A binder for this site on the avian ADP-ribose glycohydrolase OARD1 faced a mixed surface. A helix carrying both greasy side chains and lysines lay among loops that offered bare glycine backbone, an aspartate and an arginine. The chemical problem was to cover the nonpolar parts without stranding the polar groups away from water.

The target sequence: MRTRRCGSTLILSRVLQVPPLSVSRTRFRGATEAFTIAHVTMATHVQEQGEQIKCVKGDLFSCPPTDALAHCISEDCRMGAGIAVLFKKKFGGVQELLDQQKKTGEVAVLQRDDRYIYYLITKKKVSHKPTYEDMRKSLEAMKTHCLNNGVTDISMPKIGCGLDRLDWDKVSAILGEVFEGTDIKITVYTL

The starting design, a 64-residue minibinder that met the target mainly through its first two helices: MEEGIKLSEEQKASLDEFERMLRYLKETVSEEDYKERLEMILEVLGEDPDRRKVYLVLKNRYGQ

All structures and binding outcomes here were computed by a predictive model, and none was measured in the lab. A script chose each replacement and applied it to the baseline, meaning the best design up to that point.

## Variant 1: E43D

Shortening glutamate to aspartate in the binder's second helix, E43D, brought a predicted gain. Both side chains lay against the target's K89 and formed a salt bridge with it, so the contacts did not explain the difference. Aspartate has one fewer rotatable bond and may have given up less freedom on pairing. D43 entered the baseline.

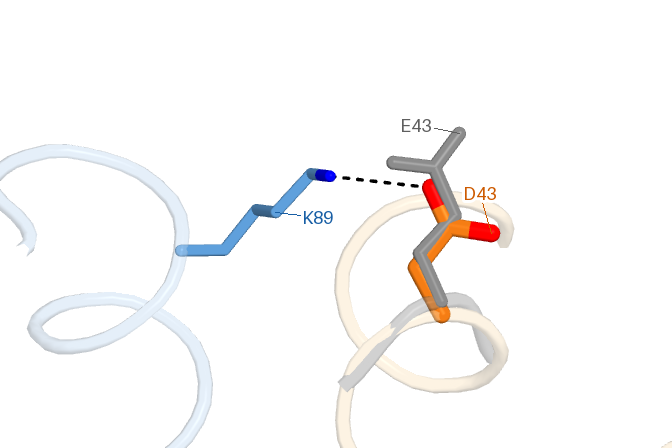
E43D beside the target's K89, with the old side chain in gray, the new one in orange and the target in blue. In every panel, a dashed line is a polar contact in that particular model; the discussion ignores those that don't recur across predictions.

## Variant 2: L25Y

With L25Y in the first helix, the modelled interaction got much stronger. Leucine had rested only against the target's D59, while tyrosine kept that contact and also reached L86 on the target helix. The longer aromatic side chain probably filled space between loop and helix, and its polar tip would suit an acidic neighbor. This variant became the baseline.

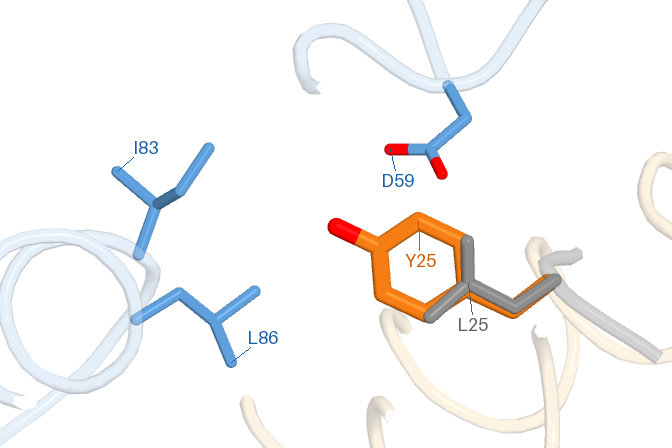
L25Y with target residues D59, I83 and L86.

## Variant 3: R37Y

R37Y, in the second helix, was predicted to bind far worse. Arginine had done double duty, pairing its charged tip with the target's D59 while lying against L86. With tyrosine there, the binder could not be placed reliably. Losing the salt bridge was a plausible cause, as was the rigid bulk of the ring. R37 stayed.

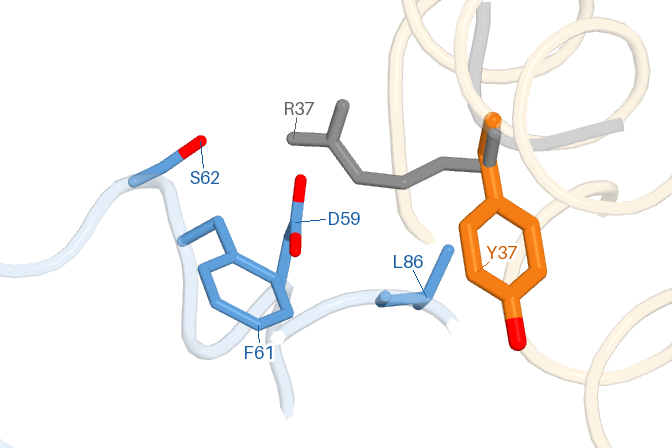
R37Y laid onto the baseline's pose, near target residues D59, F61, S62 and L86.

## Variant 4: S14A

Removing a hydroxyl from the first helix through S14A strengthened the modelled interaction. Serine and alanine alike only grazed the target's A81 and L163. Elsewhere, binder M40 lost touch with target K90, and binder R51 no longer rested on target G80 or sat near the like-charged R78.

Alanine favors helices and suits nonpolar surroundings, and either property may have helped, though the contacts did not settle the cause. A14 was carried forward alongside Y25 and D43.

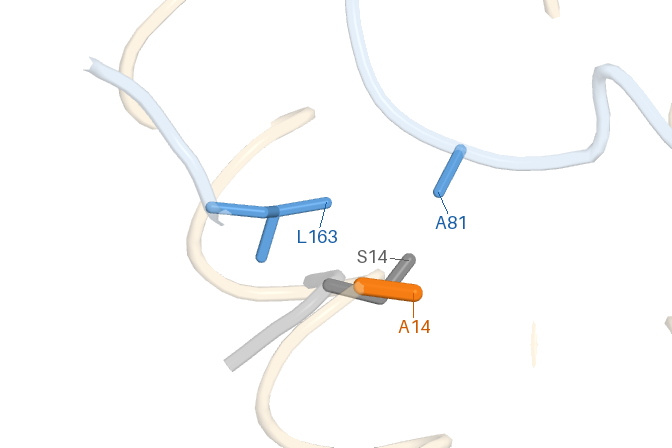
S14A with the target's A81 and L163.

## Variant 5: F18N

F18N put a small polar amide in the first helix and caused a large predicted loss. Phenylalanine had covered the target's A81, G82 and V85. Asparagine still touched A81 and hydrogen bonded to the G82 backbone, but fell short of V85.

Other contacts shifted too: binder Y25 gained a hydrogen bond to target D59, while binder Y24 lost its packing against target G58 and T190. The new hydrogen bonds apparently could not repay the lost nonpolar fit, and F18 was retained.

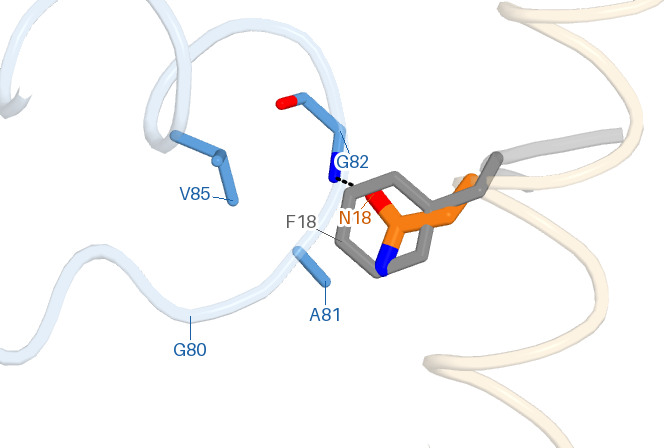
F18N among target residues G80, A81, G82 and V85.

## Variant 6: R37Y

R37Y came up again, now on the baseline containing A14, and the modelled interaction was again far weaker. The replacement removed the arginine that bridged to target D59 and leaned on L86, and no trustworthy arrangement of the complex emerged. The repeat suggested that the need for arginine had survived the change at binder position 14. The variant was dropped.

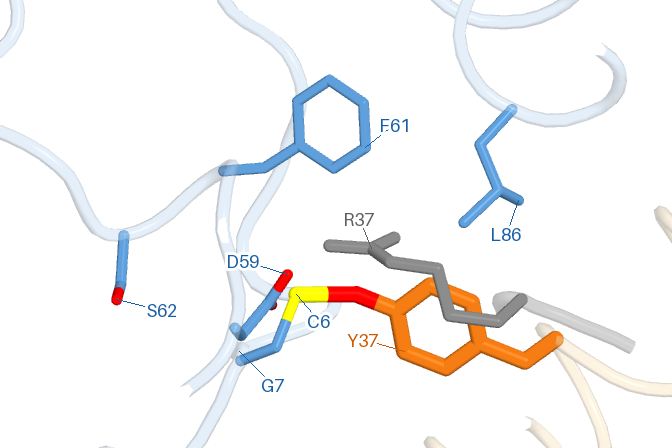
R37Y with target residues including D59, F61, S62 and L86.

## Variant 7: Y24T

Predicted binding fell sharply with Y24T in the first helix. In the baseline, this tyrosine lay against the target's G58, T190 and L191 and hydrogen bonded to the backbone of G58 and T190, spanning a loop and the end of the target chain. The threonine variant had no dependable placement and was discarded. Threonine also has a hydroxyl, but probably held it on too short a stalk and offered too little surface.

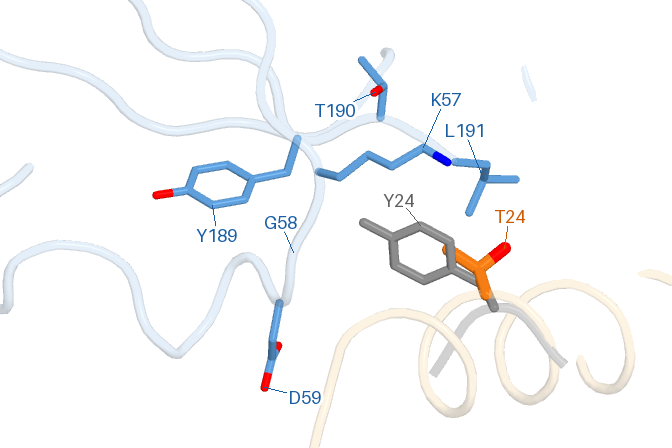
Y24T superimposed on the baseline's pose, with target residues including G58, T190 and L191.

## Variant 8: K35R

Exchanging one positive residue for another in the second helix, K35R, left predicted binding about the same. Neither side chain made a lasting contact with the target, so arginine's extra hydrogen bonding capacity had no evident partner. The baseline kept K35.

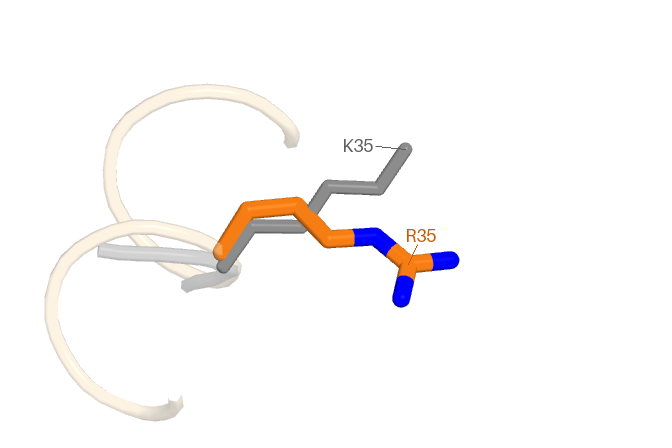
K35R, with no target residue near enough to be drawn.

## Variant 9: I41V

I41V trimmed a carbon from a second-helix side chain and made little difference to the modelled interaction. Isoleucine had touched the target's V85 and L86, whereas valine reached only V85. Meanwhile, binder Y25 picked up a hydrogen bond to target D59. The changes may have offset each other, or other binder residues may have covered L86 well enough already. I41 remained.

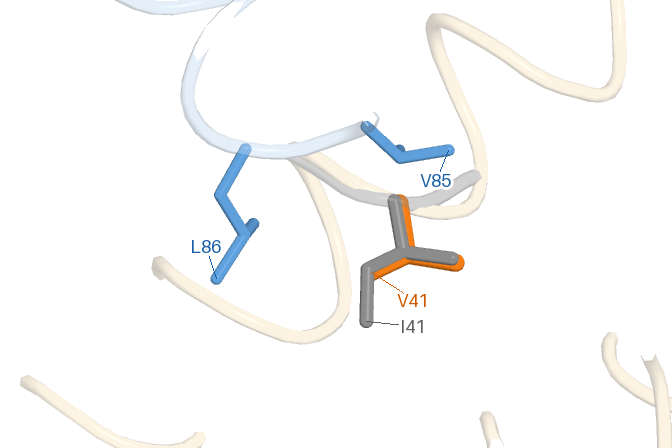
I41V next to the target's V85 and L86.

## Variant 10: K26R

The first-helix replacement K26R produced neither a predicted gain nor a loss, and was not adopted. Although it directly followed the binder's Y25, position 26 had no consistent target contact as lysine or arginine. Successive residues in a helix point about 100 degrees apart, so sequence neighbors can have very different jobs.

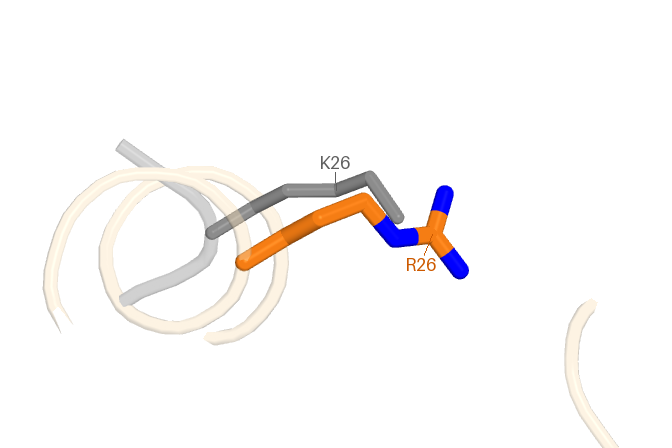
K26R on the binder, with no target residue in drawing range.

## Variant 11: E2D

E2D, in the loop at the start of the binder, was predicted to bind about as well as the baseline. Chemically this was the same shortening as E43D, but here neither acid engaged the target steadily, which presumably left little to gain. E2 stayed in place.

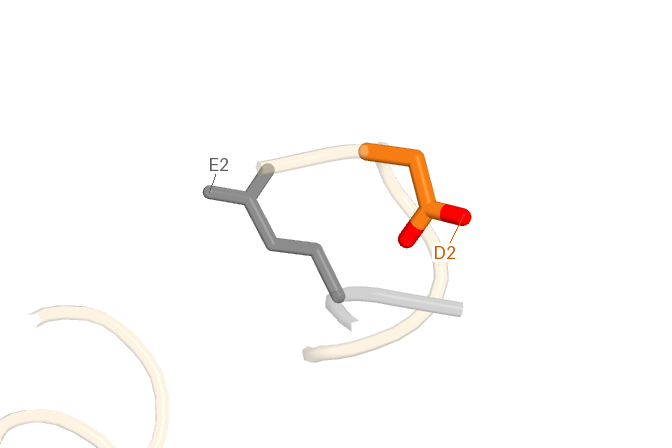
E2D with the old binder laid onto the new pose and no target residue close enough to show.

## Variant 12: Y24R

A large predicted loss followed Y24R. The replacement took away the ring that sat against target G58, T190 and L191, together with tyrosine's hydrogen bonds to the target backbone, and the binder's position became uncertain. Arginine is long and donates hydrogen bonds readily, so those traits alone seemed insufficient. Taken with Y24T, this pointed to a need for tyrosine's shape, and the baseline kept it.

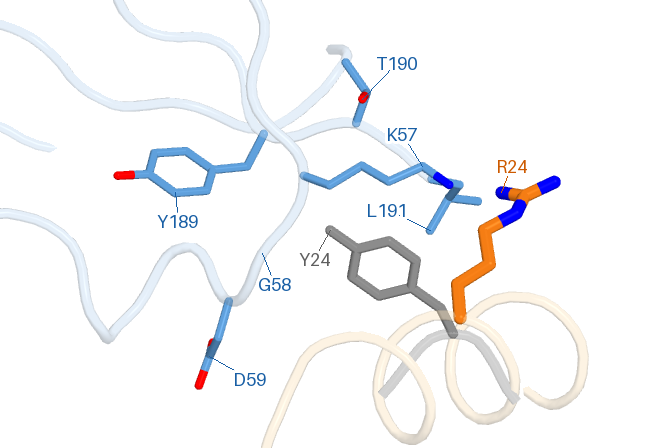
Y24R placed on the baseline's pose, near target residues including G58, T190 and L191.

## Variant 13: A14F

The modelled interaction held roughly steady with A14F. Where alanine had only brushed the target's A81 and L163, phenylalanine settled against both. Binder R51 also returned to target G80 and to the vicinity of the positive R78. That repulsion may have cancelled the benefit of the ring, or extra packing at this edge may have been worth little. A14 was kept.

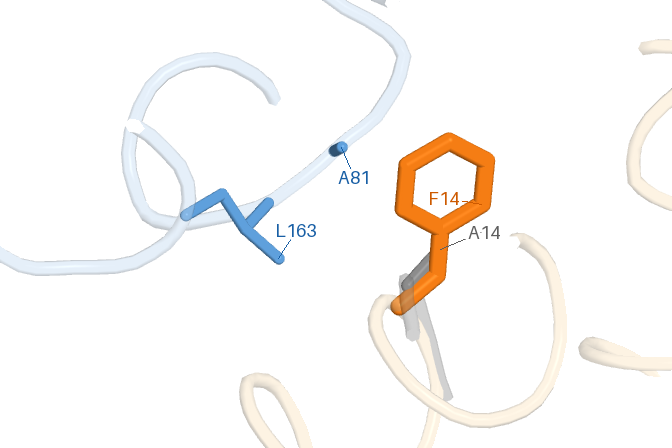
A14F alongside target residues A81 and L163.

## Variant 14: F18W

Enlarging the ring with F18W made predicted binding much worse. Phenylalanine had fitted against the target's A81, G82 and V85, but tryptophan gave no reliable complex to inspect. Glycine lets a ring approach the backbone closely, and backbone cannot swing aside as a side chain can, so the larger ring may have lacked room. The baseline was unchanged.

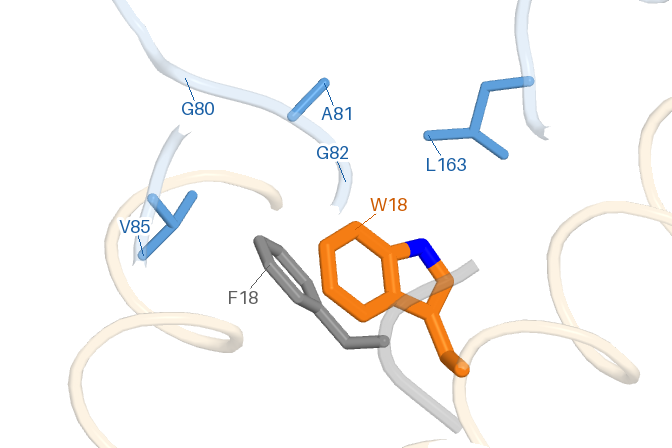
F18W with target residues G80, A81, G82, V85 and L163.

## Variant 15: M40V

M40V, in the second helix, greatly weakened the modelled interaction. Valine touched the target's L86 and K89 just as methionine had, but packing was lost elsewhere: binder Y24 against target T190, binder Y25 against target D59, and binder D43 against target K89. Valine is short, branches near the backbone and is less at home in a helix, so it may have disturbed how the whole binder was seated. M40 was retained.

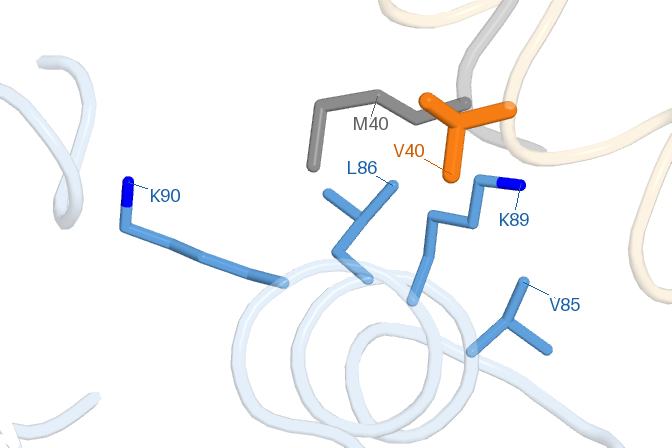
M40V facing the target's V85, L86, K89 and K90.

## Variant 16: Y25L

Restoring the original leucine through Y25L led to a large predicted loss. The side chain still met target D59 but no longer reached L86. Binder M40 regained target K90, and binder R51 was back against target G80 and near R78. This mirror image of variant 2 supported the idea that tyrosine's reach mattered, and Y25 stayed.

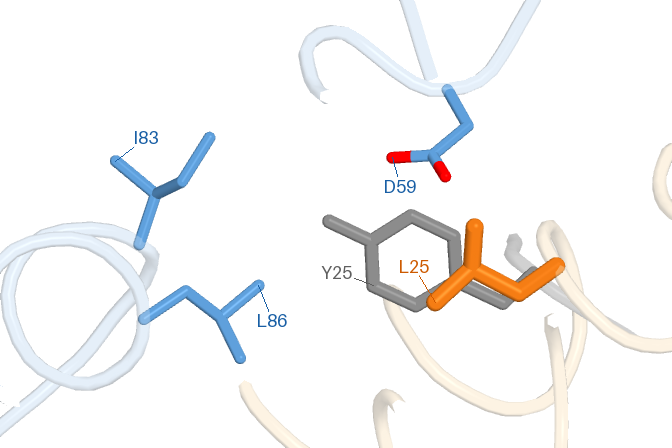
Y25L beside target residues D59, I83 and L86.

## Variant 17: F18R

The F18R variant was predicted to bind far worse and was set aside. It put a charge where the ring had covered the target's A81, G82 and V85, and no convincing binding arrangement was found. Burying arginine on that uncharged patch would probably be costly. Together with the asparagine and tryptophan results, this suggested a spot selective for both size and nonpolar character.

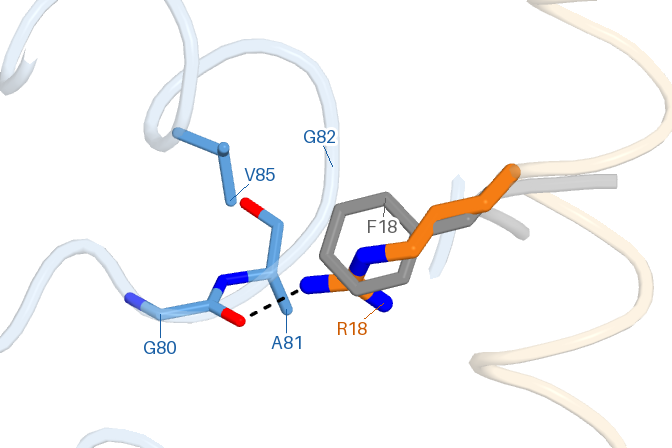
F18R with the target's G80, A81, G82 and V85.

## Variant 18: D43K

Reversing a charge with D43K made the modelled interaction much weaker. Lysine still lay against the target's K89, but the salt bridge was gone. New packing of binder M40 on target K90 and binder R51 on target G80 did not make up for the change. Since aspartate and glutamate had both paired with K89, negative charge was the likely missing ingredient. D43 was kept.

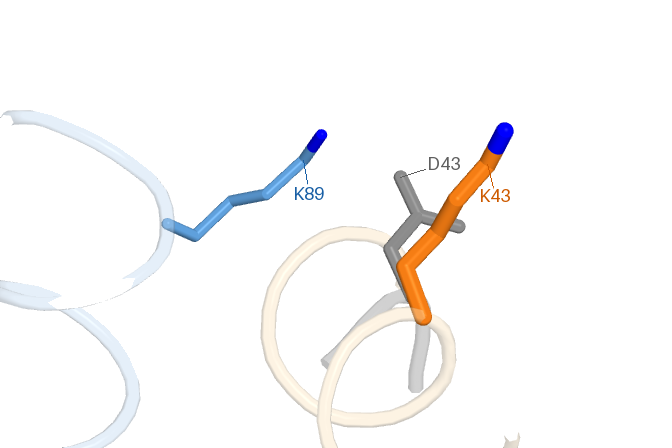
D43K next to the target's K89.

## The resulting design

The best design was variant 4, which combined E43D, L25Y and S14A. It was predicted to bind far better than the starting design, and its interface was modelled with confidence.

Its sequence: MEEGIKLSEEQKAALDEFERMLRYYKETVSEEDYKERLEMILDVLGEDPDRRKVYLVLKNRYGQ

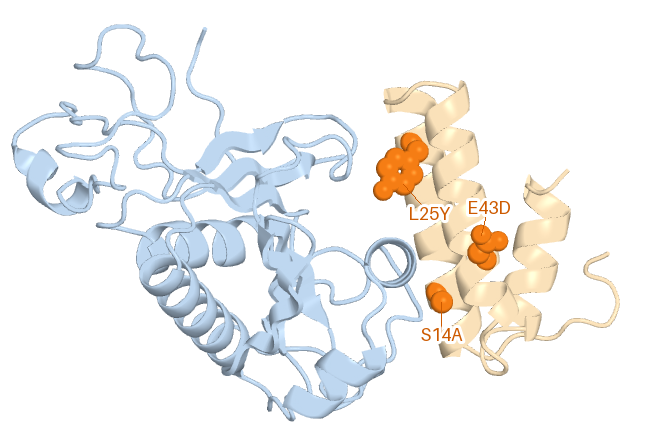
The whole final complex, with the target in pale blue, the binder in pale orange and the side chains changed by S14A, L25Y and E43D as orange spheres.

## What this target wanted from a binder

On the binder's first helix, the predictions favored specific aromatic residues: phenylalanine at 18 over the target's A81, G82 and V85, tyrosine at 24 bonded to the target backbone at G58 and T190, and tyrosine at 25 spanning target D59 and L86. Position 14 did better with a nonpolar residue than with serine, although added bulk earned nothing more.

On the second helix, they favored complementary charges around a greasy center. Arginine at 37 paired with target D59, and an acid at 43, preferably aspartate, paired with target K89. Between them, flexible methionine suited position 40, while 41 accepted isoleucine or valine. Conservative replacements away from the interface, at binder positions 2, 26 and 35, hardly mattered.

The predictions argued against a polar or oversized residue at 18, giving up either tyrosine, trading the arginine at 37 for tyrosine, valine at 40, and a positive charge at 43.